# Designing a minibinder for a Devosia flagellar protein

The target is the flagellar basal-body/hook protein C-terminal domain-containing protein from Devosia.

Target sequence: MAISSISIAAGGVQRASHQLEVSAGRIARVGAQDVDVSSEMVNVLNARTDFKANAKAIEASRDMSKALLDILA

Starting binder sequence: DASVVSQVAQLIKQISLLMKDVKKEIKKLEDDDDDDDDEDEELKKMYKNEFKKMKRYKKIWEKKYQELEEEDS

Predicted complex (target, then binder):
């Protein structure tokens, strides 16, 4: 259960990172192609928010697991 | 409404902030007093890999920023 929750949140971190990779490729083409930089800014802000939310979920799952181990000890 | 150069600078700021967030997460995992939990090691590896990717994306955006500034002169 806790391992599964952390795996889901880690996947969310990696998806947010992929969104950044896509934006990095699009920004690299500014000037040579018609790139909507304002849209890429929104995408990056969303990716950062998603990254932070999933990192927080990982932390919460770790904290719960540690609290359970402390109880059993 | 900011210029394209100003918007790319803001993108660089956002990924720099996210890299700082990632460093915080790595530090939290390292500060667990030699807790060598396999799950913690996997999380550290994931965050270190994501940090390396973000460093690459930042370099791409910094190069674009320099190119756009040169076109302004």
């Amino acid at each position: 259960m806790a391992i599964s929750s952390i795996s889901i949140a880690a996947g969310g971190v990696q998806r947010a990172s992929h969104q950044l990779e896509v934006s990095a490729g699009r920004i690299a083409r500014v000037g040579a192609q018609d790139v909507d930089v304002s849209s890429e800014m929104v995408n990056v802000l969303n990716a950062r928010t998603d990254f932070k939310a999933n990192a927080k979920a990982i932390e919460a799952s770790r904290d719960m697991s540690k609290a359970l181990l402390d109880i059993l000890a | 409404d900011a210029s394209v150069v100003s918007q790319v600078a803001q993108l660089i700021k956002q990924i720099s902030l996210l890299m700082k967030d990632v460093k915080k997460e790595i530090k939290k995992l390292e500060d667990d007093d030699d807790d060598d939990d396999d799950e913690d090691e996997e999380l550290k590896k994931m965050y270190k890999n994501e940090f390396k990717k973000m460093k690459r994306y930042k370099k791409i955006w910094e190069k674009k920023y320099q190119e756009l500034e040169e076109e302004d002169s």

All structures and binding outcomes here are computed predictions, not laboratory measurements.

## The nonpolar patches and their charged neighbors

What does L11→H + I60→F do, when the binder's L11 lies against target I27, M41 and V44, and its I60 against target A28?

The variant is predicted to bind far worse and is dropped. H11 hydrogen-bonds to the backbone of target E40 and M41 but leaves I27, while F60 moves to target A24. A polar ring may suit the greasy patch poorly, though either change could be responsible.

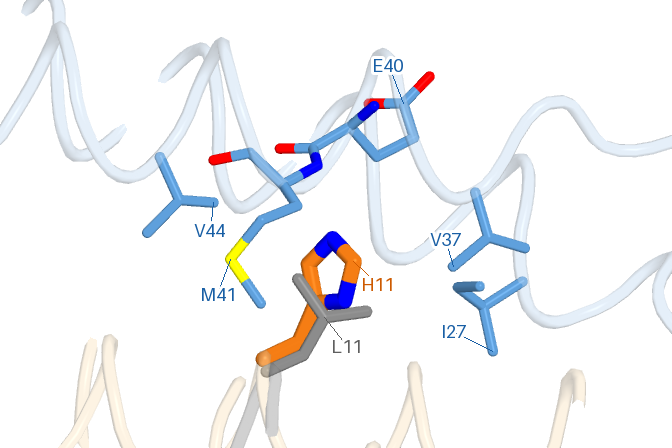
L11→H near target I27, E40, M41 and V44, with the old side chain gray, the new one orange and target residues blue. The close-ups each come from a single predicted structure, whose polar contacts are dashed; the text counts only contacts that most of the models share.

Binder E25 touches target A55 near the like-charged E59, and binder L43 meets target I6, I58 and R62, so how does E25→A + L43→F fare?

It is a poorer predicted binder than the start. A25 only grazes target F51, and F43 keeps target I6 and I58 but loses R62. Lost packing may outweigh any relief from charge repulsion.

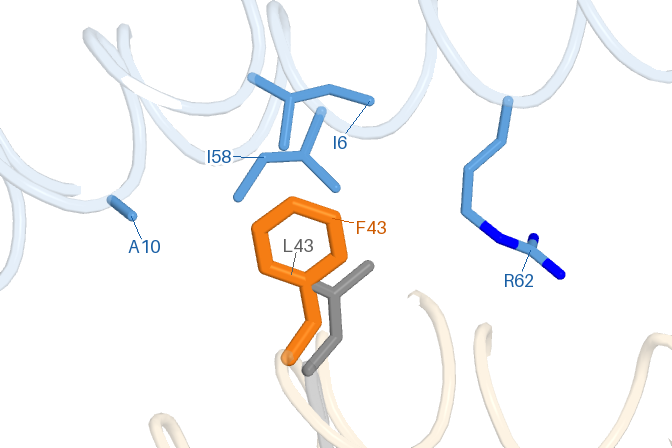
L43→F beside target I6, I58 and R62.

What follows from D21→E + D40→N, where binder D21 forms a salt bridge with target R48 and touches K52, and binder D40 pairs with target R62?

This variant is predicted to bind better, and both changes are carried forward. E21 has no steady contact and N40 only brushes target R62, but binder E39 now pairs with that arginine, and binder Y47 reaches target A55. The benefit may come from these neighbors settling differently.

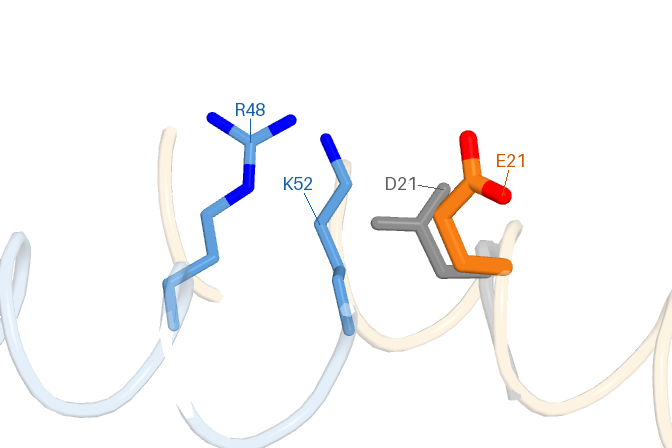
D21→E beside target R48 and K52.

How does E39→F + Y47→F compare, given that binder E39 contacts target I6 and R62, and binder Y47 rests on target F51 and A55?

It is predicted to bind worse than the best design so far. F39 trades its partners for target I3, while F47 keeps its own and adds target I58. Leaving I6 is a plausible cost, although the changes are not separated.

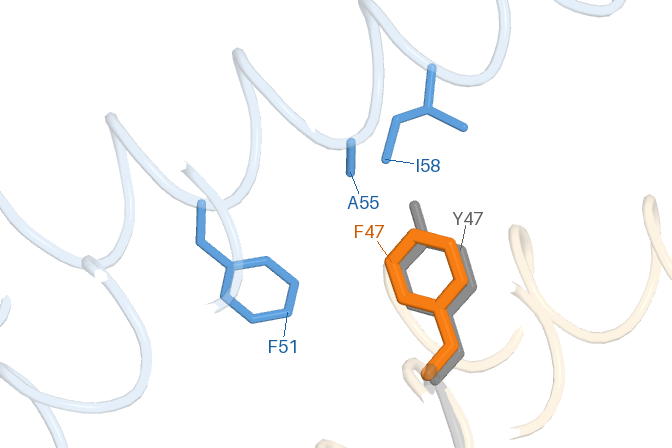
Y47→F among target F51, A55 and I58.

Binder Q10 touches target M41, and binder L11 covers target I27, M41 and V44, so what does Q10→M + L11→I do?

Predicted binding is about the same, and the pair is not kept. M10 stays on target M41, I11 meets target E40 and M41, and binder Q7 loses its hydrogen bonds to target S38. New contacts elsewhere, such as binder Q14 with target V44, may compensate.

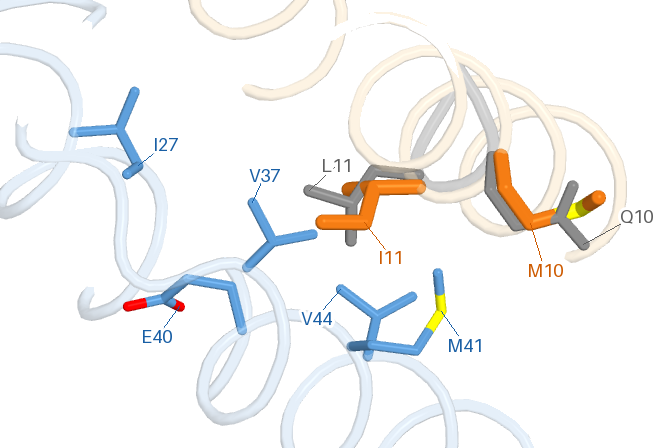
Q10→M + L11→I near target I27, E40, M41 and V44.

## The binder's loop and second helix

What happens with D35→P + W61→S, when the binder's loop residue D35 has no steady contact and its W61 spans target A24, I27 and V44?

The pair is predicted to be tolerated, with no real gain, and is set aside. Neither new residue holds a target contact, but binder V4 reaches target V30 and binder L11 reaches target A24. The first helix may shift to make up for the missing ring.

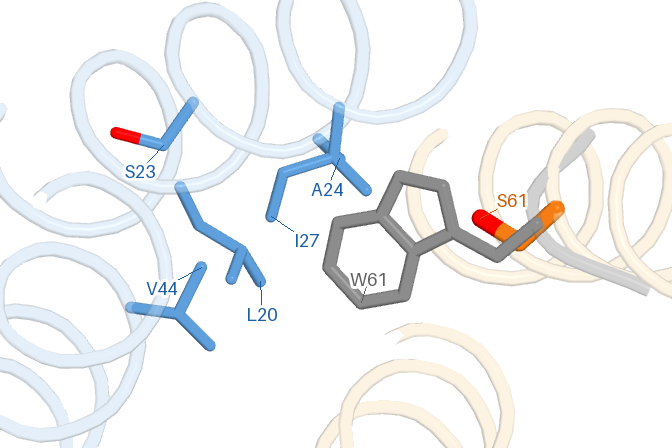
W61→S beside target A24, I27 and V44.

With binder Y47 on target F51 and A55, and binder I60 on target A28, what comes of Y47→F + I60→M?

Predicted binding is essentially unchanged, so the best design so far stands. F47 adds target V13 and I58, while M60 skims target A24, G25 and A28. The tyrosine hydroxyl seems dispensable, which casts suspicion on E39→F in the earlier pairing.

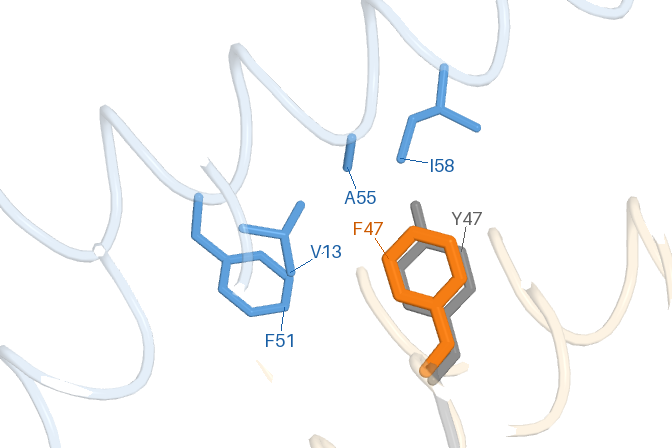
Y47→F among target V13, F51, A55 and I58.

How does M54→R + W61→T fare, where binder M54 touches target F51 and binder W61 covers target A24, I27 and V44?

It is predicted to destabilize the complex. R54 lies against target S17 and L20, and T61 hardly reaches target A24 and I27. Since serine was tolerated at binder position 61, placing a charge beside nonpolar surface at position 54 is the likelier problem.

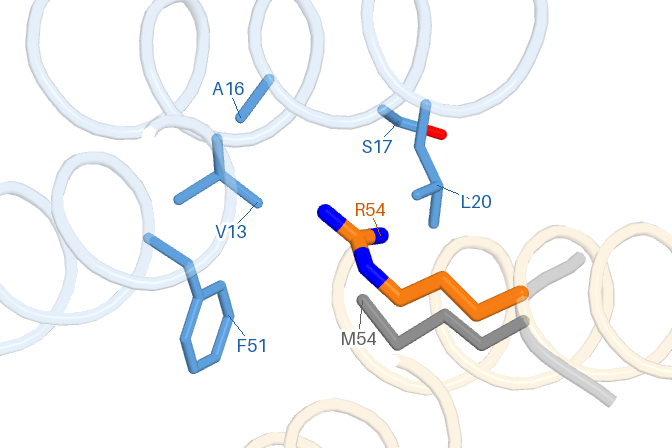
M54→R near target S17, L20 and F51.

Binder L43 sits on target I6 and I58, while binder E50 hydrogen-bonds to target S17 and touches F51, so what does L43→M + E50→A do?

By the model, this variant is much less likely to bind. M43 swaps target I58 for S5, A50 makes only faint contact, and binder K28 loses its salt bridge to target E59. Both changes may loosen the fit against the target helix bearing F51 and I58.

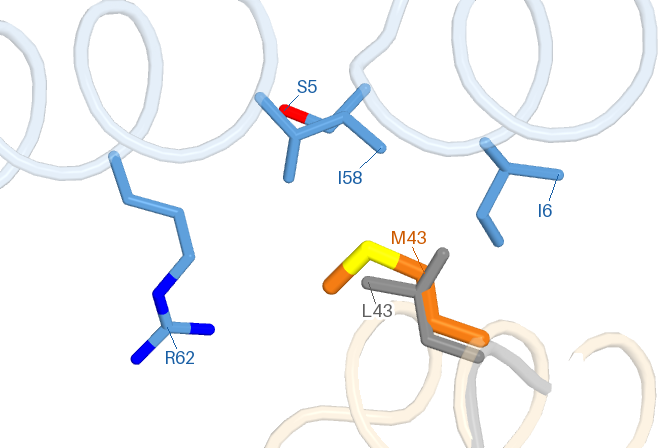
L43→M beside target S5, I6 and I58.

What is the effect of I60→F + L68→V, given that binder I60 touches target A28 and binder L68 touches target V30?

The pair is predicted to be very damaging. F60 stays on target A28, but V68 has no steady contact and binder W61 loses target V44. Valine may be too short, and both variants with F60 fare badly, suggesting that a ring there disturbs nearby packing.

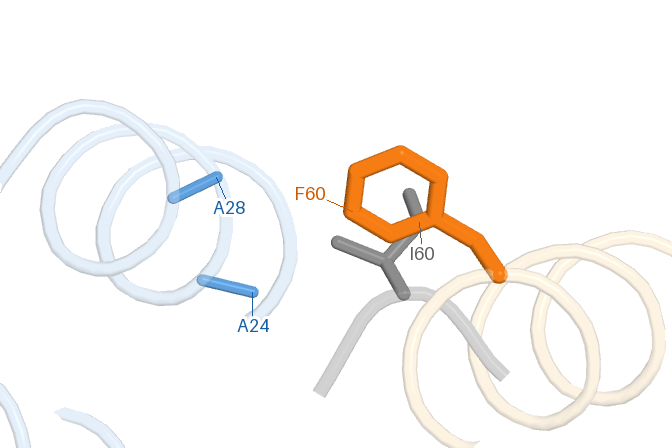
I60→F beside target A24 and A28.

How about M46→I + K64→D, where binder M46 lies along target A10, V13 and Q14, and binder K64 hydrogen-bonds to the backbone of target A28 and V30?

It is a far poorer predicted binder. I46 loses target V13, and D64 keeps target A28 but loses V30. Short, acidic aspartate probably cannot match lysine's reach, though the branched isoleucine may also contribute.

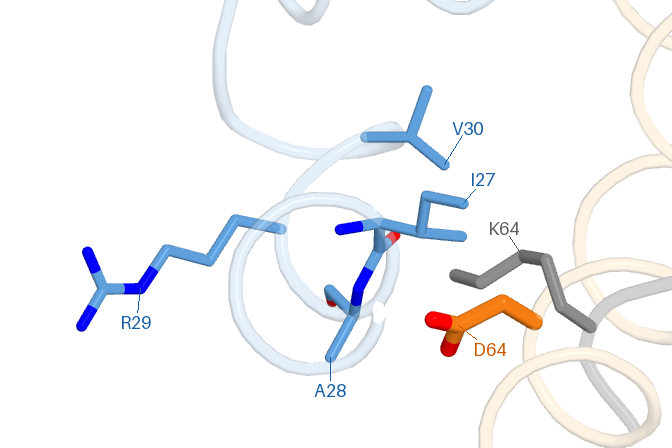
K64→D near target A28, R29 and V30.

## The face of the binder's first helix

Binder L11 meets target I27, M41 and V44, and binder E25 meets target A55, so what follows from L11→W + E25→G?

The variant is predicted to destabilize the complex greatly. W11 adds target V37 and E40, but binder Q7 loses its hydrogen bonds to target S38, and G25 has no lasting contact. Tryptophan may crowd the interface, while glycine at position 25 removes packing and may weaken the helix.

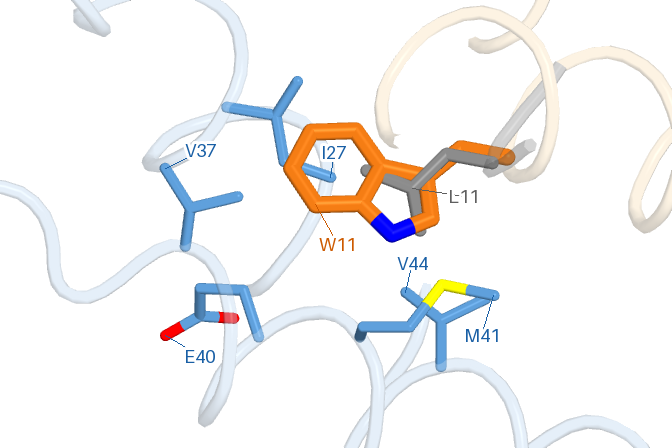
L11→W among target I27, V37, E40, M41 and V44.

What does L18→K + I60→T do, when binder L18 rests against target R48 and F51, and binder I60 against target A28?

It is predicted to bind far worse. The binder cannot be placed with confidence, so no contacts explain the result. On chemical grounds, lysine may be a poor match for the positive R48 and nonpolar F51 of the target.

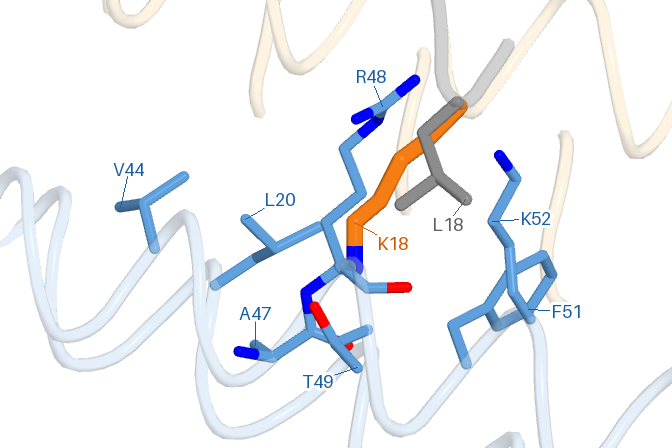
L18→K near target R48, F51 and K52.

How does L11→G + E39→V fare, with binder L11 on target I27, M41 and V44, and binder E39 touching target I6 and pairing with R62?

The pair is predicted to be advantageous and joins the best design so far. G11 only grazes target M41 and V44, and V39 keeps target I6 without the salt bridge. Binder I15 now meets target V44, and binder L18 meets target L20. Less bulk may let the helix settle closer, or valine may suit the nonpolar I6; neither change is tested alone.

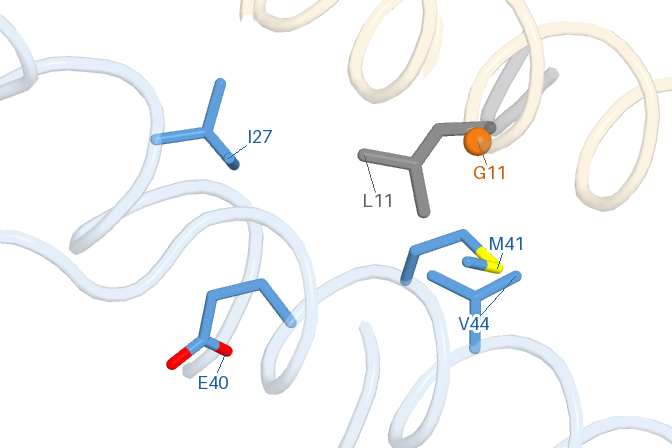
L11→G beside target I27, M41 and V44.

## The middle of the binder's second helix

Binder E50 now touches target Q14 and hydrogen-bonds to S17, while binder W61 covers target A24, I27, E40 and V44, so what does E50→L + W61→L do?

The variant is much less likely to bind, by the model. L50 contacts target S17 and F51, while L61 reaches only target I27 and M41. The tryptophan may matter more now that binder position 11 has no side chain to cover the same patch.

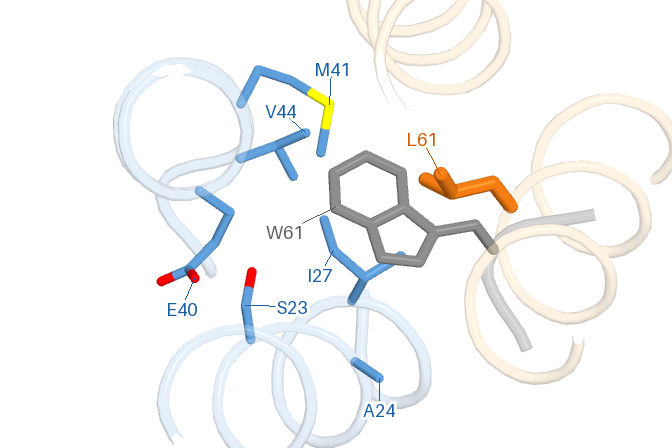
W61→L among target A24, I27, M41 and V44.

What about E50→L + K53→V, which replaces the same glutamate along with binder K53, a residue that just brushes target S17?

It is a poorer predicted binder than the best design so far. L50 meets target V13, S17 and F51, V53 still only brushes S17, and binder Y47 loses target V13. The contacts offer no clear cause, though valine's low preference for helices could play a part.

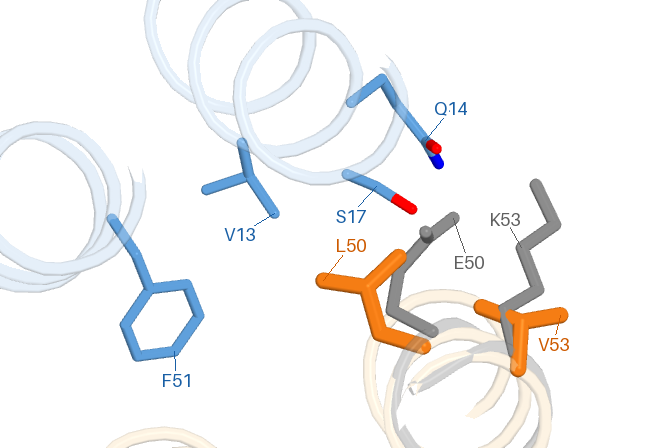
E50→L + K53→V near target V13, S17 and F51.

With binder E50 on target Q14 and S17, and binder M54 on target S17 and L20, how does E50→L + M54→L compare?

It is predicted to stabilize the complex, and both changes are kept. L50 lies against target S17 and F51, while L54 lightly touches target L20. Nonpolar contact with F51 may repay the lost hydrogen bond, but E50→L also appears in two poorer variants, so its partner change evidently matters.

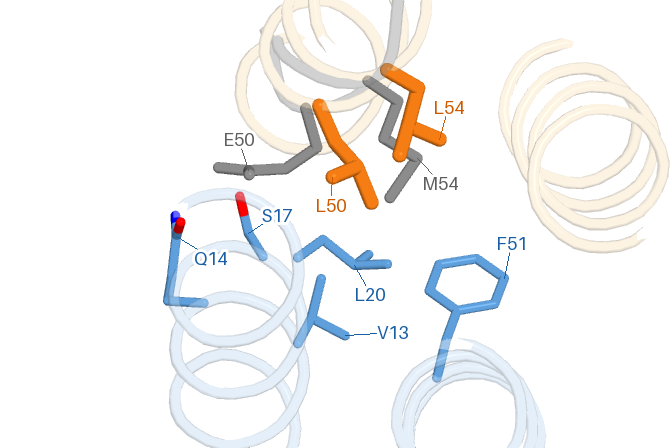
E50→L + M54→L near target S17, L20 and F51.

## The interface as a whole

The best design overall carries L11→G + D21→E + E39→V + D40→N + E50→L + M54→L. It is predicted to bind far better than the start, with a confidently modelled interface.

Final sequence: DASVVSQVAQGIKQISLLMKEVKKEIKKLEDDDDDDDDVNEELKKMYKNLFKKLKRYKKIWEKKYQELEEEDS

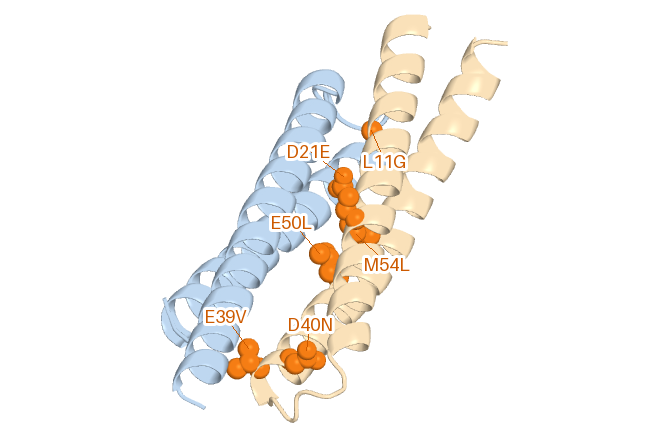
The final complex, with the target pale blue, the binder pale orange and side chains that differ from the start as orange spheres.

The predictions favor a nonpolar center, with binder L18, V22, Y47 and L50 around target F51. Phenylalanine is tolerated at position 47, and L50 is favored in company with L54. Toward one end, binder V39 and L43 cover target I6, and binder M46 covers target A10 and V13. Toward the other, binder Y57, I60 and W61 lie along target L20 to A28, while the long binder side chains K64 and L68 reach target V30. Glycine at binder position 11 is favored alongside V39, with W61 in place.

Polar partners complete the modelled interface. Binder Q7 and Q14 hydrogen-bond to target S38 and R48, respectively. Salt bridges join binder E21 to target R48 and K52, binder K28 to target E59, and binder D32 to target R62 and K66.

Because all changes come in pairs, warnings about single positions remain inferences. On the binder, the predictions lean against rings at 11, 39, 43 and 60, positive charges at 18 and 54, very small residues at 25 and 50, and shorter side chains at 64 and 68. They also favor keeping W61 once position 11 is glycine.